Researcher: The target is a bacterial DUF5615 domain-containing protein: MNLRFLIDEDLPRSTAKMLAASGYGALDVRDIGLRGAKDREIFAYACQRNTVIVTADIGFASLGYLSFVSHAGIILLRLPAGISIKETNEILLLALRNLSGKEIANNIIVVDQRKIRIRRRKVR

The starting antibody Fv, numbered sequentially along each chain, is: VH: EVQLVESGGGLVQPGGSLRLSCAASGYTSSNLEANWVRQAPGKGLEWVGWISNMHDATTYAADFKRRFTFSLDTSKSTAYLQMNSLRAEDTAVYYCAKDLTDSDSEEDGDDVWGQGTLVTVSS VL: DIQMTQSPSSLSASVGDRVTITCSASQDISIFLNWYQQKPGKAPKVLIYFMDDLESGVPSRFSGSGSGTDFTLTISSLQPEDFATYYCQQDYGSHDTFGQGTKVEIK

Backbone model:
């Protein structure tokens, strides 16, 4: 029913707080000992906890093994340099209002200022 | 079934103005976006810019920022492209386009493009 | 803006041929490369999003590959309906850009 989120360290610390205030479960990697962790380590943790990763790290979009592994979903924020923390959090919250858990699960959701794009998990 | 229909093209003299419309139907979401792409006769595709009410943001390709203005009328599900100070090199077919998601439409697959509307700038 | 350079500008091929078209970006654009097909008098139609994500209804003879700056569209066995102009397009940056196009003509 409620999605649970793991916020990568390239996003504002307030992002997890904003999601929590909006009724979601949310953790920041910096608060759970994953500061500086590699993408694989963050992904492994998220899979174990059935949590959606929220990140600005474009490296998650090109991880080939994501195409073949079940996961709760990845939200990749692609926002312009210099964007405010407030605007970042508003864009994320607006995107979540336009997405279902079904659309997020197993997929990479690419969010920018103009649209939401879904890179679907491939089946071999 | 999401459909986009452009209108408002025609013949205009250099220095003139023209407003194009992109009417959308079959939307299941309150979010309205439009990408504008043009194609001069015998030439390739050129991105003009986009507008979305989702984040109240617009972006124009650099060559158009001063002369073209995007707007939306969400009550009519219509996007507009206002073109001012038109030049001969603005002669093109103008398309509007939107990407679809599963939540916006029952149709999977293709993005949606209008049929295009021809703008001819000639003295 | 990110420059997109397609090669070749045109090619002639026969039905059944394997066709490859390349697209180079002036900077790293990761996987944010799309491929479009356009037939004369028609609007463009997307074939591939995200470098290699084939759109629903697009025949499996179409495929995409690459990453970073160099990308390839492949048609494994050209069909009569595939004679068209193909464009790559990046949506990595704040401004989209298209390659100049590759016209695929009947030999």
């Amino acid at each position: 029913m409620n999605l649970r989120f793991l916020i990568d360290e390239d996003l504002p610390r307030s992002t997890a707080k904003m999601l929590a205030a909006s009724g979601y479960g949310a953790l920041d990697v910096r608060d759970i000992g994953l500061r500086g962790a590699k993408d694989r380590e963050i992904f492994a943790y998220a899979c174990q906890r059935n949590t959606v990763i929220v990140t600005a790290d474009i490296g998650f979009a090109s991880l080939g093994y994501l195409s073949f592994v079940s996961h709760a979903g990845i939200i990749l924020l692609r926002l312009p340099a210099g964007i405010s923390i407030k605007e970042t959090n508003e864009i994320l919250l607006l995107a979540l209002r336009n997405l279902s858990g079904k659309e997020i699960a197993n997929n990479i959701i690419v969010v920018d200022q103009r649209k939401i794009r879904i890179r679907r998990r491939k089946v071999r | 079934e999401v459909q986009l229909v452009e209108s408002g093209g025609g013949l205009v003299q250099p220095g003139g103005s023209l407003r194009l419309s992109c009417a959308a139907s079959g939307y299941t979401s309150s979010n309205l976006e439009a990408n504008w792409v043009r194609q001069a006769p015998g030439k390739g595709l050129e991105w003009v810019g986009w507008i979305s009410n989702m984040h109240d943001a617009t972006t124009y390709a650099a060559d158009f920022k001063r002369r073209f203005t995007f707007s939306l009328d969400t009550s009519k599900s219509t996007a507009y492209l206002q073109m001012n100070s038109l030049r001969a090199e603005d002669t093109a077919v103008y398309y509007c386009a939107k990407d679809l998601t599963d939540s916006d439409s029952e149709e999977d697959g293709d993005d949606v493009w209008g049929q295009g509307t021809l703008v001819t700038v000639s003295s | 803006d990110i420059q997109m350079t397609q090669s070749p500008s045109s090619l002639s091929a026969s039905v059944g041929d394997r066709v490859t078209i390349t697209c180079s970006a002036s900077q790293d654009i990761s996987i944010f490369l799309n491929w479009y097909q356009q037939k004369p008098g028609k609007a463009p139609k997307v074939l591939i999003y995200f470098m290699d994500d084939l759109e629903s209804g697009v025949p499996s003879r179409f495929s995409g590959s690459g990453s970073g700056t160099d990308f390839t569209l492949t048609i494994s066995s050209l069909q009569p309906e595939d004679f068209a102009t193909y464009y790559c397009q990046q949506d990595y940056g704040s401004h989209d850009t298209f390659g100049q196009g590759t016209k695929v003509e009947i030999k």

Modeller: All structures and binding outcomes here are predictions from modelled complexes, not measurements.

Researcher: In the first trial, what would you expect VL p.Asp53Tyr to do to binding?

Modeller: Probably weaken it, so the starting design stays. In CDR-L2, the aspartate only grazes target Ile118, Arg119 and Arg120. Tyrosine rests against Arg120, but that arginine loses its salt bridge to VH Asp102, and VL Ser30 and Phe32 come away from target Ile58. These losses may outweigh new hydrogen bonds to target Ile116 and Lys122.

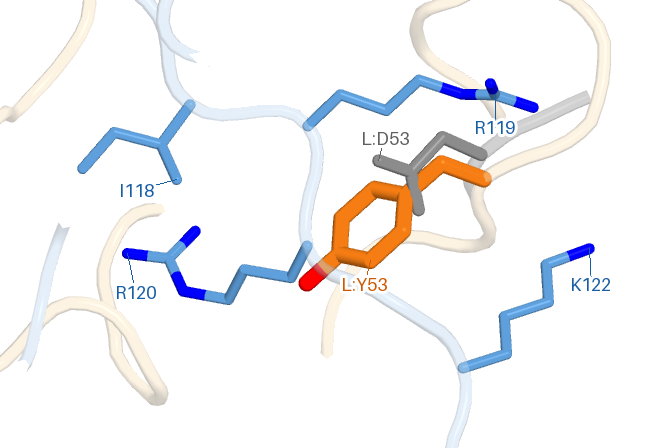
VL p.Asp53Tyr, with the old side chain gray, the new one orange, and target Ile118, Arg119, Arg120 and Lys122 blue. In every panel, a dashed line is a polar contact in that particular model; a bond that most other predictions lack is treated as absent in the text.

Researcher: Could VL p.Phe50Asn give a tighter hold?

Modeller: No, the predicted hold is far looser, and the edit is dropped. This CDR-L2 ring lies against target Val110, Arg117 and Arg119. With asparagine, the binder cannot be placed reliably, so its contacts are unknown. A small polar amide probably cannot replace a broad ring covering valine and the arginines' hydrocarbon stems.

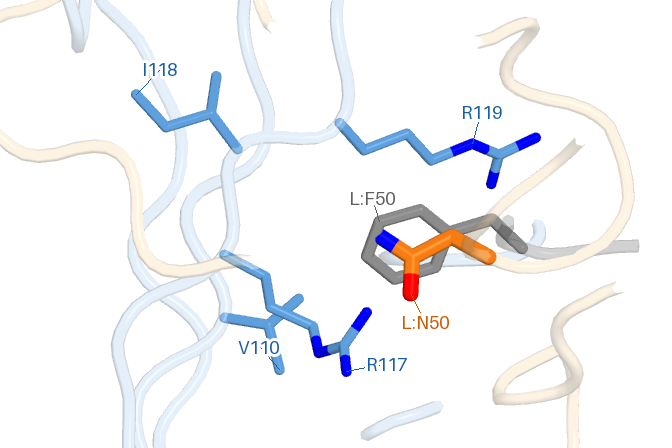
VL p.Phe50Asn with target Val110, Arg117, Ile118 and Arg119.

Researcher: What does VL p.Asp96Leu do to affinity?

Modeller: It raises predicted affinity, giving the best design so far. The CDR-L3 aspartate forms a salt bridge with target Arg114, which leucine hardly reaches. VH Glu33 now pairs with that arginine, and VL Asp53 with target Arg119. Some contacts go, including the VH Asn35 hydrogen bond to target Arg114 and the VH Asp102 bridge to target Arg120. Perhaps Arg114 is better served by another acid, sparing the cost of stripping water from VL Asp96.

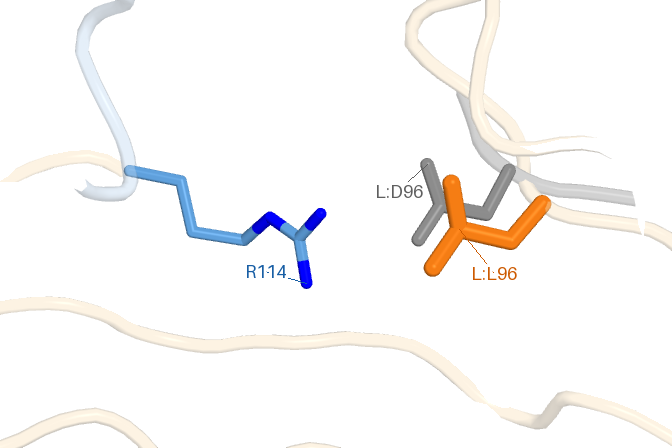
VL p.Asp96Leu with target Arg114.

Researcher: Would VH p.Asp102Ile disrupt binding?

Modeller: Yes, severely in the prediction, so the aspartate stays. It sits in CDR-H3 and just brushes target Glu103, whereas isoleucine nestles against target Leu99, Ile116 and Ile118. However, target Arg114 loses its salt bridge with VH Glu33 and its hydrogen bond and packing with VH Ser52. The new hydrophobic contact may pull the binder out of a better arrangement.

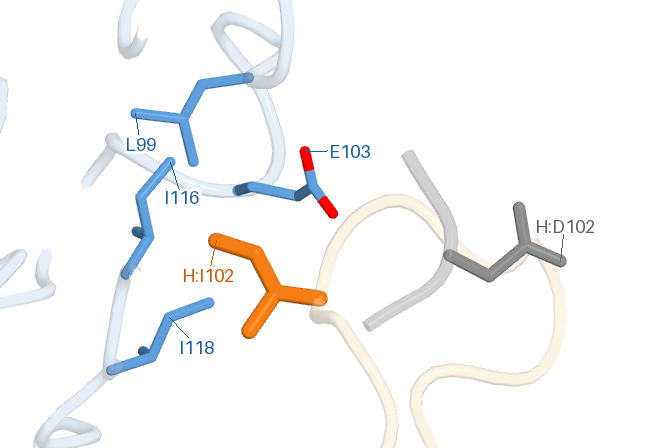
VH p.Asp102Ile, with the old binder laid onto the new pose, beside target Leu99, Glu103, Ile116 and Ile118.

Researcher: What is the impact of VL p.Tyr92Leu on binding strength?

Modeller: Computed strength increases, and the edit is carried forward. The CDR-L3 tyrosine leans on target Ile58 and Arg78. Leucine gives up the packing against Arg78 but keeps the Ile58 contact and the backbone hydrogen bond to Arg78. VL Ser30 gains a hydrogen bond to the target Ile58 backbone, VL Phe32 reaches target Leu76, and VH Ala57 meets target Gln113, though VH Asn31 releases target Asn98. The smaller side chain may let neighbouring loops settle closer.

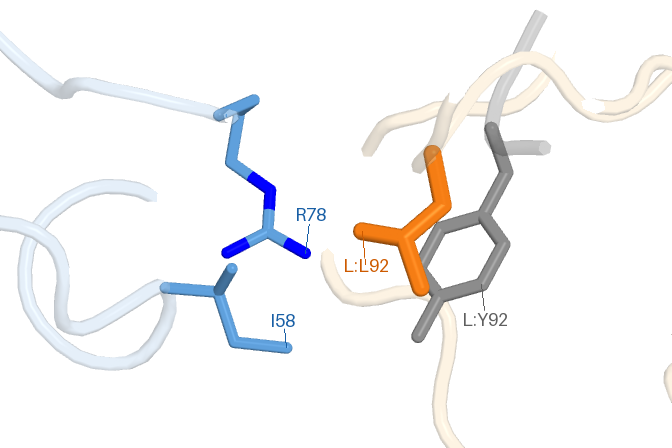
VL p.Tyr92Leu with target Ile58 and Arg78.

Researcher: What would you expect from VH p.Ser105Tyr, if anything?

Modeller: Probably nothing, and it is not kept. Neither residue makes lasting contact with the target from this CDR-H3 position. VH Trp50 gains packing against target Gln113, but predicted binding stays similar.

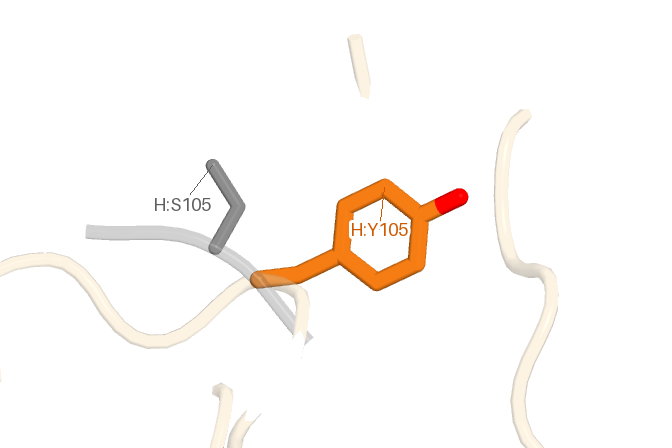
VH p.Ser105Tyr, with no target residue near enough to draw.

Researcher: Could VH p.Trp50Tyr together with VL p.Phe50Trp tighten the hold?

Modeller: No, the modelled hold is far looser, and both are dropped. In CDR-H2, tyrosine still lies against target Arg114 and adds a hydrogen bond to its backbone. The VL tryptophan keeps phenylalanine's contacts with target Val110, Arg117 and Arg119, but not Ile118. VL Phe32 and Asp91 gain contacts with target Arg78, while VH Glu33 loses its packing and salt bridge with target Arg114. That loss may matter, but neither edit can be blamed alone.

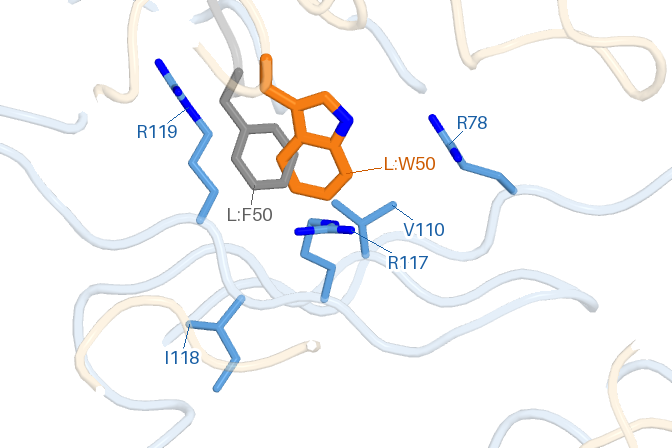
VL p.Phe50Trp with target Arg78, Val110, Arg117, Ile118 and Arg119.

Researcher: What does VH p.Ser103Thr do to affinity?

Modeller: Nothing meaningful; predicted affinity holds steady, and serine stays. This CDR-H3 serine has no stable target contact, and threonine only skims target Asn98, Glu103 and Ile116, probably too lightly for its extra methyl group to count.

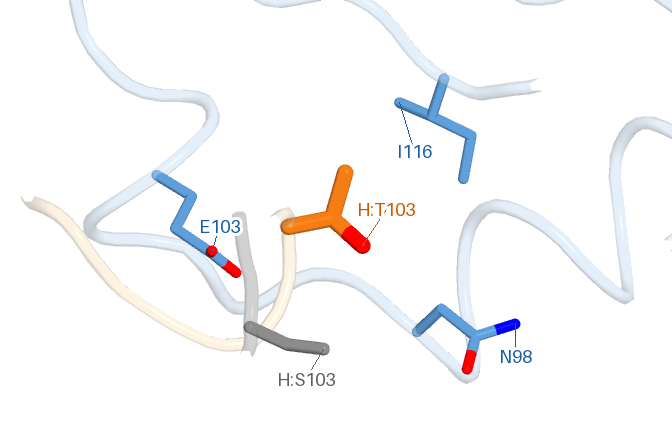
VH p.Ser103Thr with target Asn98, Glu103 and Ile116.

Researcher: Would VH p.Ser52Ala with VL p.Ile31Val disrupt binding?

Modeller: No, modelled binding looks undisturbed, though neither is adopted. In CDR-H2, alanine still touches target Arg114 but lacks serine's hydrogen bond to its backbone. In CDR-L1, the shorter valine keeps target Ser62 and Arg119 but loses Ala61. VH Met54 also leaves target Lys115. These contacts seem dispensable here.

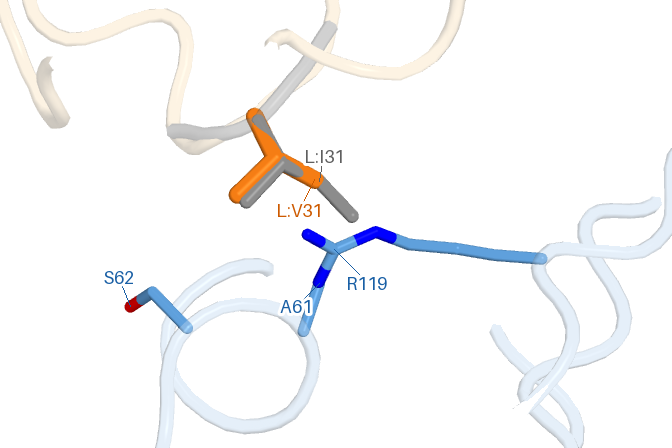
VL p.Ile31Val with target Ala61, Ser62 and Arg119.

Researcher: How do VH p.Thr101Gly and VL p.Leu96Gln together affect binding strength?

Modeller: Predicted strength increases, making this the best design so far. Neither threonine nor glycine in CDR-H3 engages the target steadily, and glutamine, like leucine, only grazes target Arg114. Elsewhere, VL Asp91 gains a salt bridge to that arginine, and VH Trp50 meets target Gln113. Glycine's flexibility or glutamine's polarity might help indirectly, but the trial does not separate them.

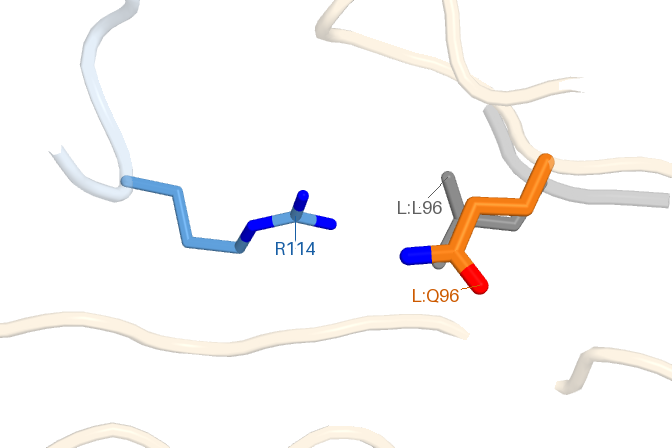
VL p.Leu96Gln with target Arg114.

Researcher: What would you expect VH p.Leu100Asp to do?

Modeller: Probably nothing to binding, so leucine stays. It has no persistent target contact from CDR-H3, and aspartate scarcely reaches target Lys115. VH Glu33 gains a salt bridge to that lysine, without a clear predicted benefit.

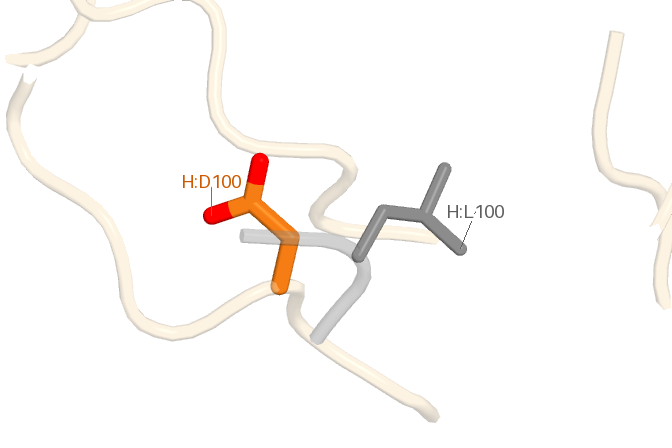
VH p.Leu100Asp, with no target residue close enough to show.

Researcher: Could VH p.Ser103Thr with VL p.Ser94Glu give a tighter hold?

Modeller: No, the computed hold is far looser, and the pair is discarded. Neither serine contacts the target steadily. Threonine brushes target Asn98, Leu99, Glu103 and Ile116, while the CDR-L3 glutamate presses against target Pro80. VH Asp102 gains contact with target Arg117, but VL Asp91 loses its backbone hydrogen bond to it. The salt bridges from VL Asp52 to target Lys122 and VL Asp53 to target Arg119 also break. Since the threonine alone is neutral in an earlier design, suspicion falls on the glutamate or the combination.

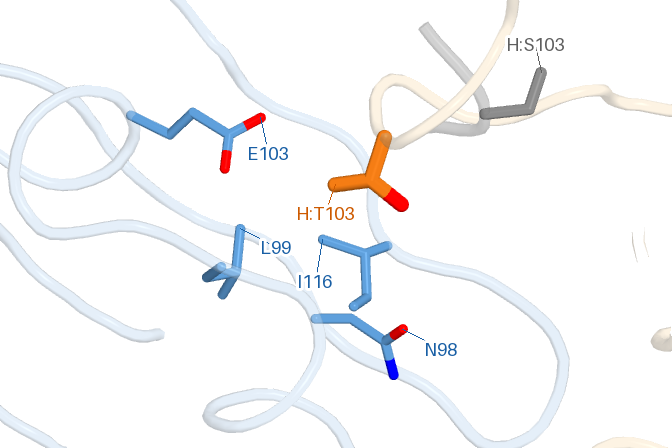
VH p.Ser103Thr with target Asn98, Leu99, Glu103 and Ile116.

Researcher: What does VH p.Asp104Glu do to affinity?

Modeller: Predicted affinity holds steady, and the edit is left out. The CDR-H3 aspartate hardly meets target Glu103. The longer glutamate brings its negative charge close to that acid, but any repulsion appears to cost little.

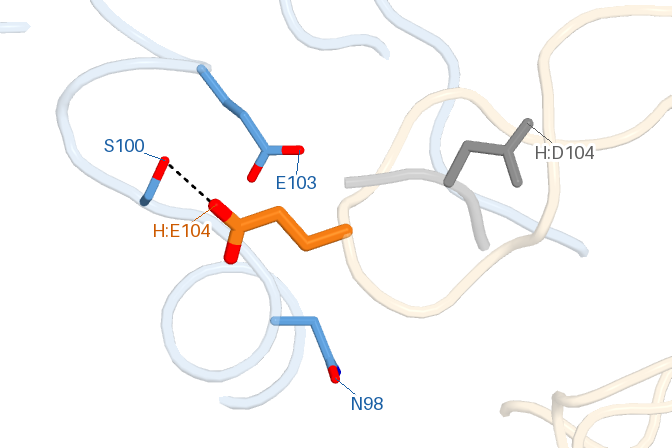
VH p.Asp104Glu, with the old binder laid onto the new pose, beside target Asn98, Ser100 and Glu103.

Researcher: Would VL p.Asp53Glu disrupt binding?

Modeller: No, predicted binding looks undisturbed, and aspartate stays. Both acids form salt bridges with target Arg119 and Lys122. Taken with the earlier tyrosine result, this suggests that charge matters more here than exact length.

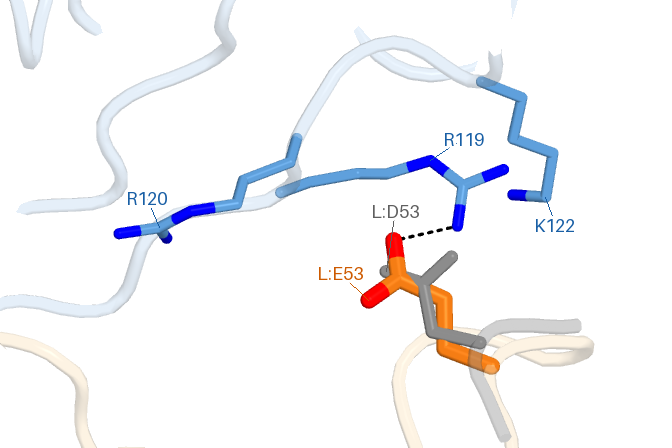
VL p.Asp53Glu with target Arg119, Arg120 and Lys122.

Researcher: Which design is best overall?

Modeller: The one carrying VH p.Thr101Gly, VL p.Tyr92Leu and VL p.Asp96Gln, the last reached by way of leucine. It is predicted to bind far better than the start, with a confidently modelled interface: VH: EVQLVESGGGLVQPGGSLRLSCAASGYTSSNLEANWVRQAPGKGLEWVGWISNMHDATTYAADFKRRFTFSLDTSKSTAYLQMNSLRAEDTAVYYCAKDLGDSDSEEDGDDVWGQGTLVTVSS VL: DIQMTQSPSSLSASVGDRVTITCSASQDISIFLNWYQQKPGKAPKVLIYFMDDLESGVPSRFSGSGSGTDFTLTISSLQPEDFATYYCQQDLGSHQTFGQGTKVEIK

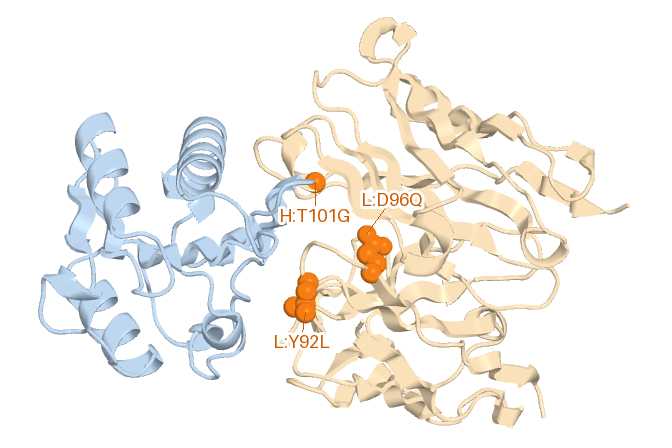
The whole final complex, with the target pale blue, the binder pale orange and side chains that differ from the start as orange spheres.

Researcher: What does this target want from a binder?

Modeller: The predictions favor well-placed acids facing its basic residues: VH Glu33 at target Arg114, VH Asp99 at target Lys115, VL Asp91 at target Arg114 and Arg117, and VL Asp52 and Asp53 at target Arg119 and Lys122. Of these, only VL Asp53 is varied, so the others' roles are inferred from contacts.

They also favor nonpolar packing among those charges: VL Phe50 across target Val110 and Arg117 to Arg119, VH Trp50 against target Gln113 and Arg114, and VL Phe32 and Leu92 around target Ile58. An uncharged residue is preferred to aspartate at VL 96, with glutamine doing best when accompanied by VH Gly101.

The predictions argue against a small polar residue at VL 50, tyrosine at VL 53, the paired aromatic swap at VH 50 and VL 50, isoleucine at VH 102, and VL Glu94 combined with VH Thr103. The single edits tried at VH 100 and 103 to 105 change little. A new contact seems a poor bargain when it costs salt bridges that nothing adequately replaces.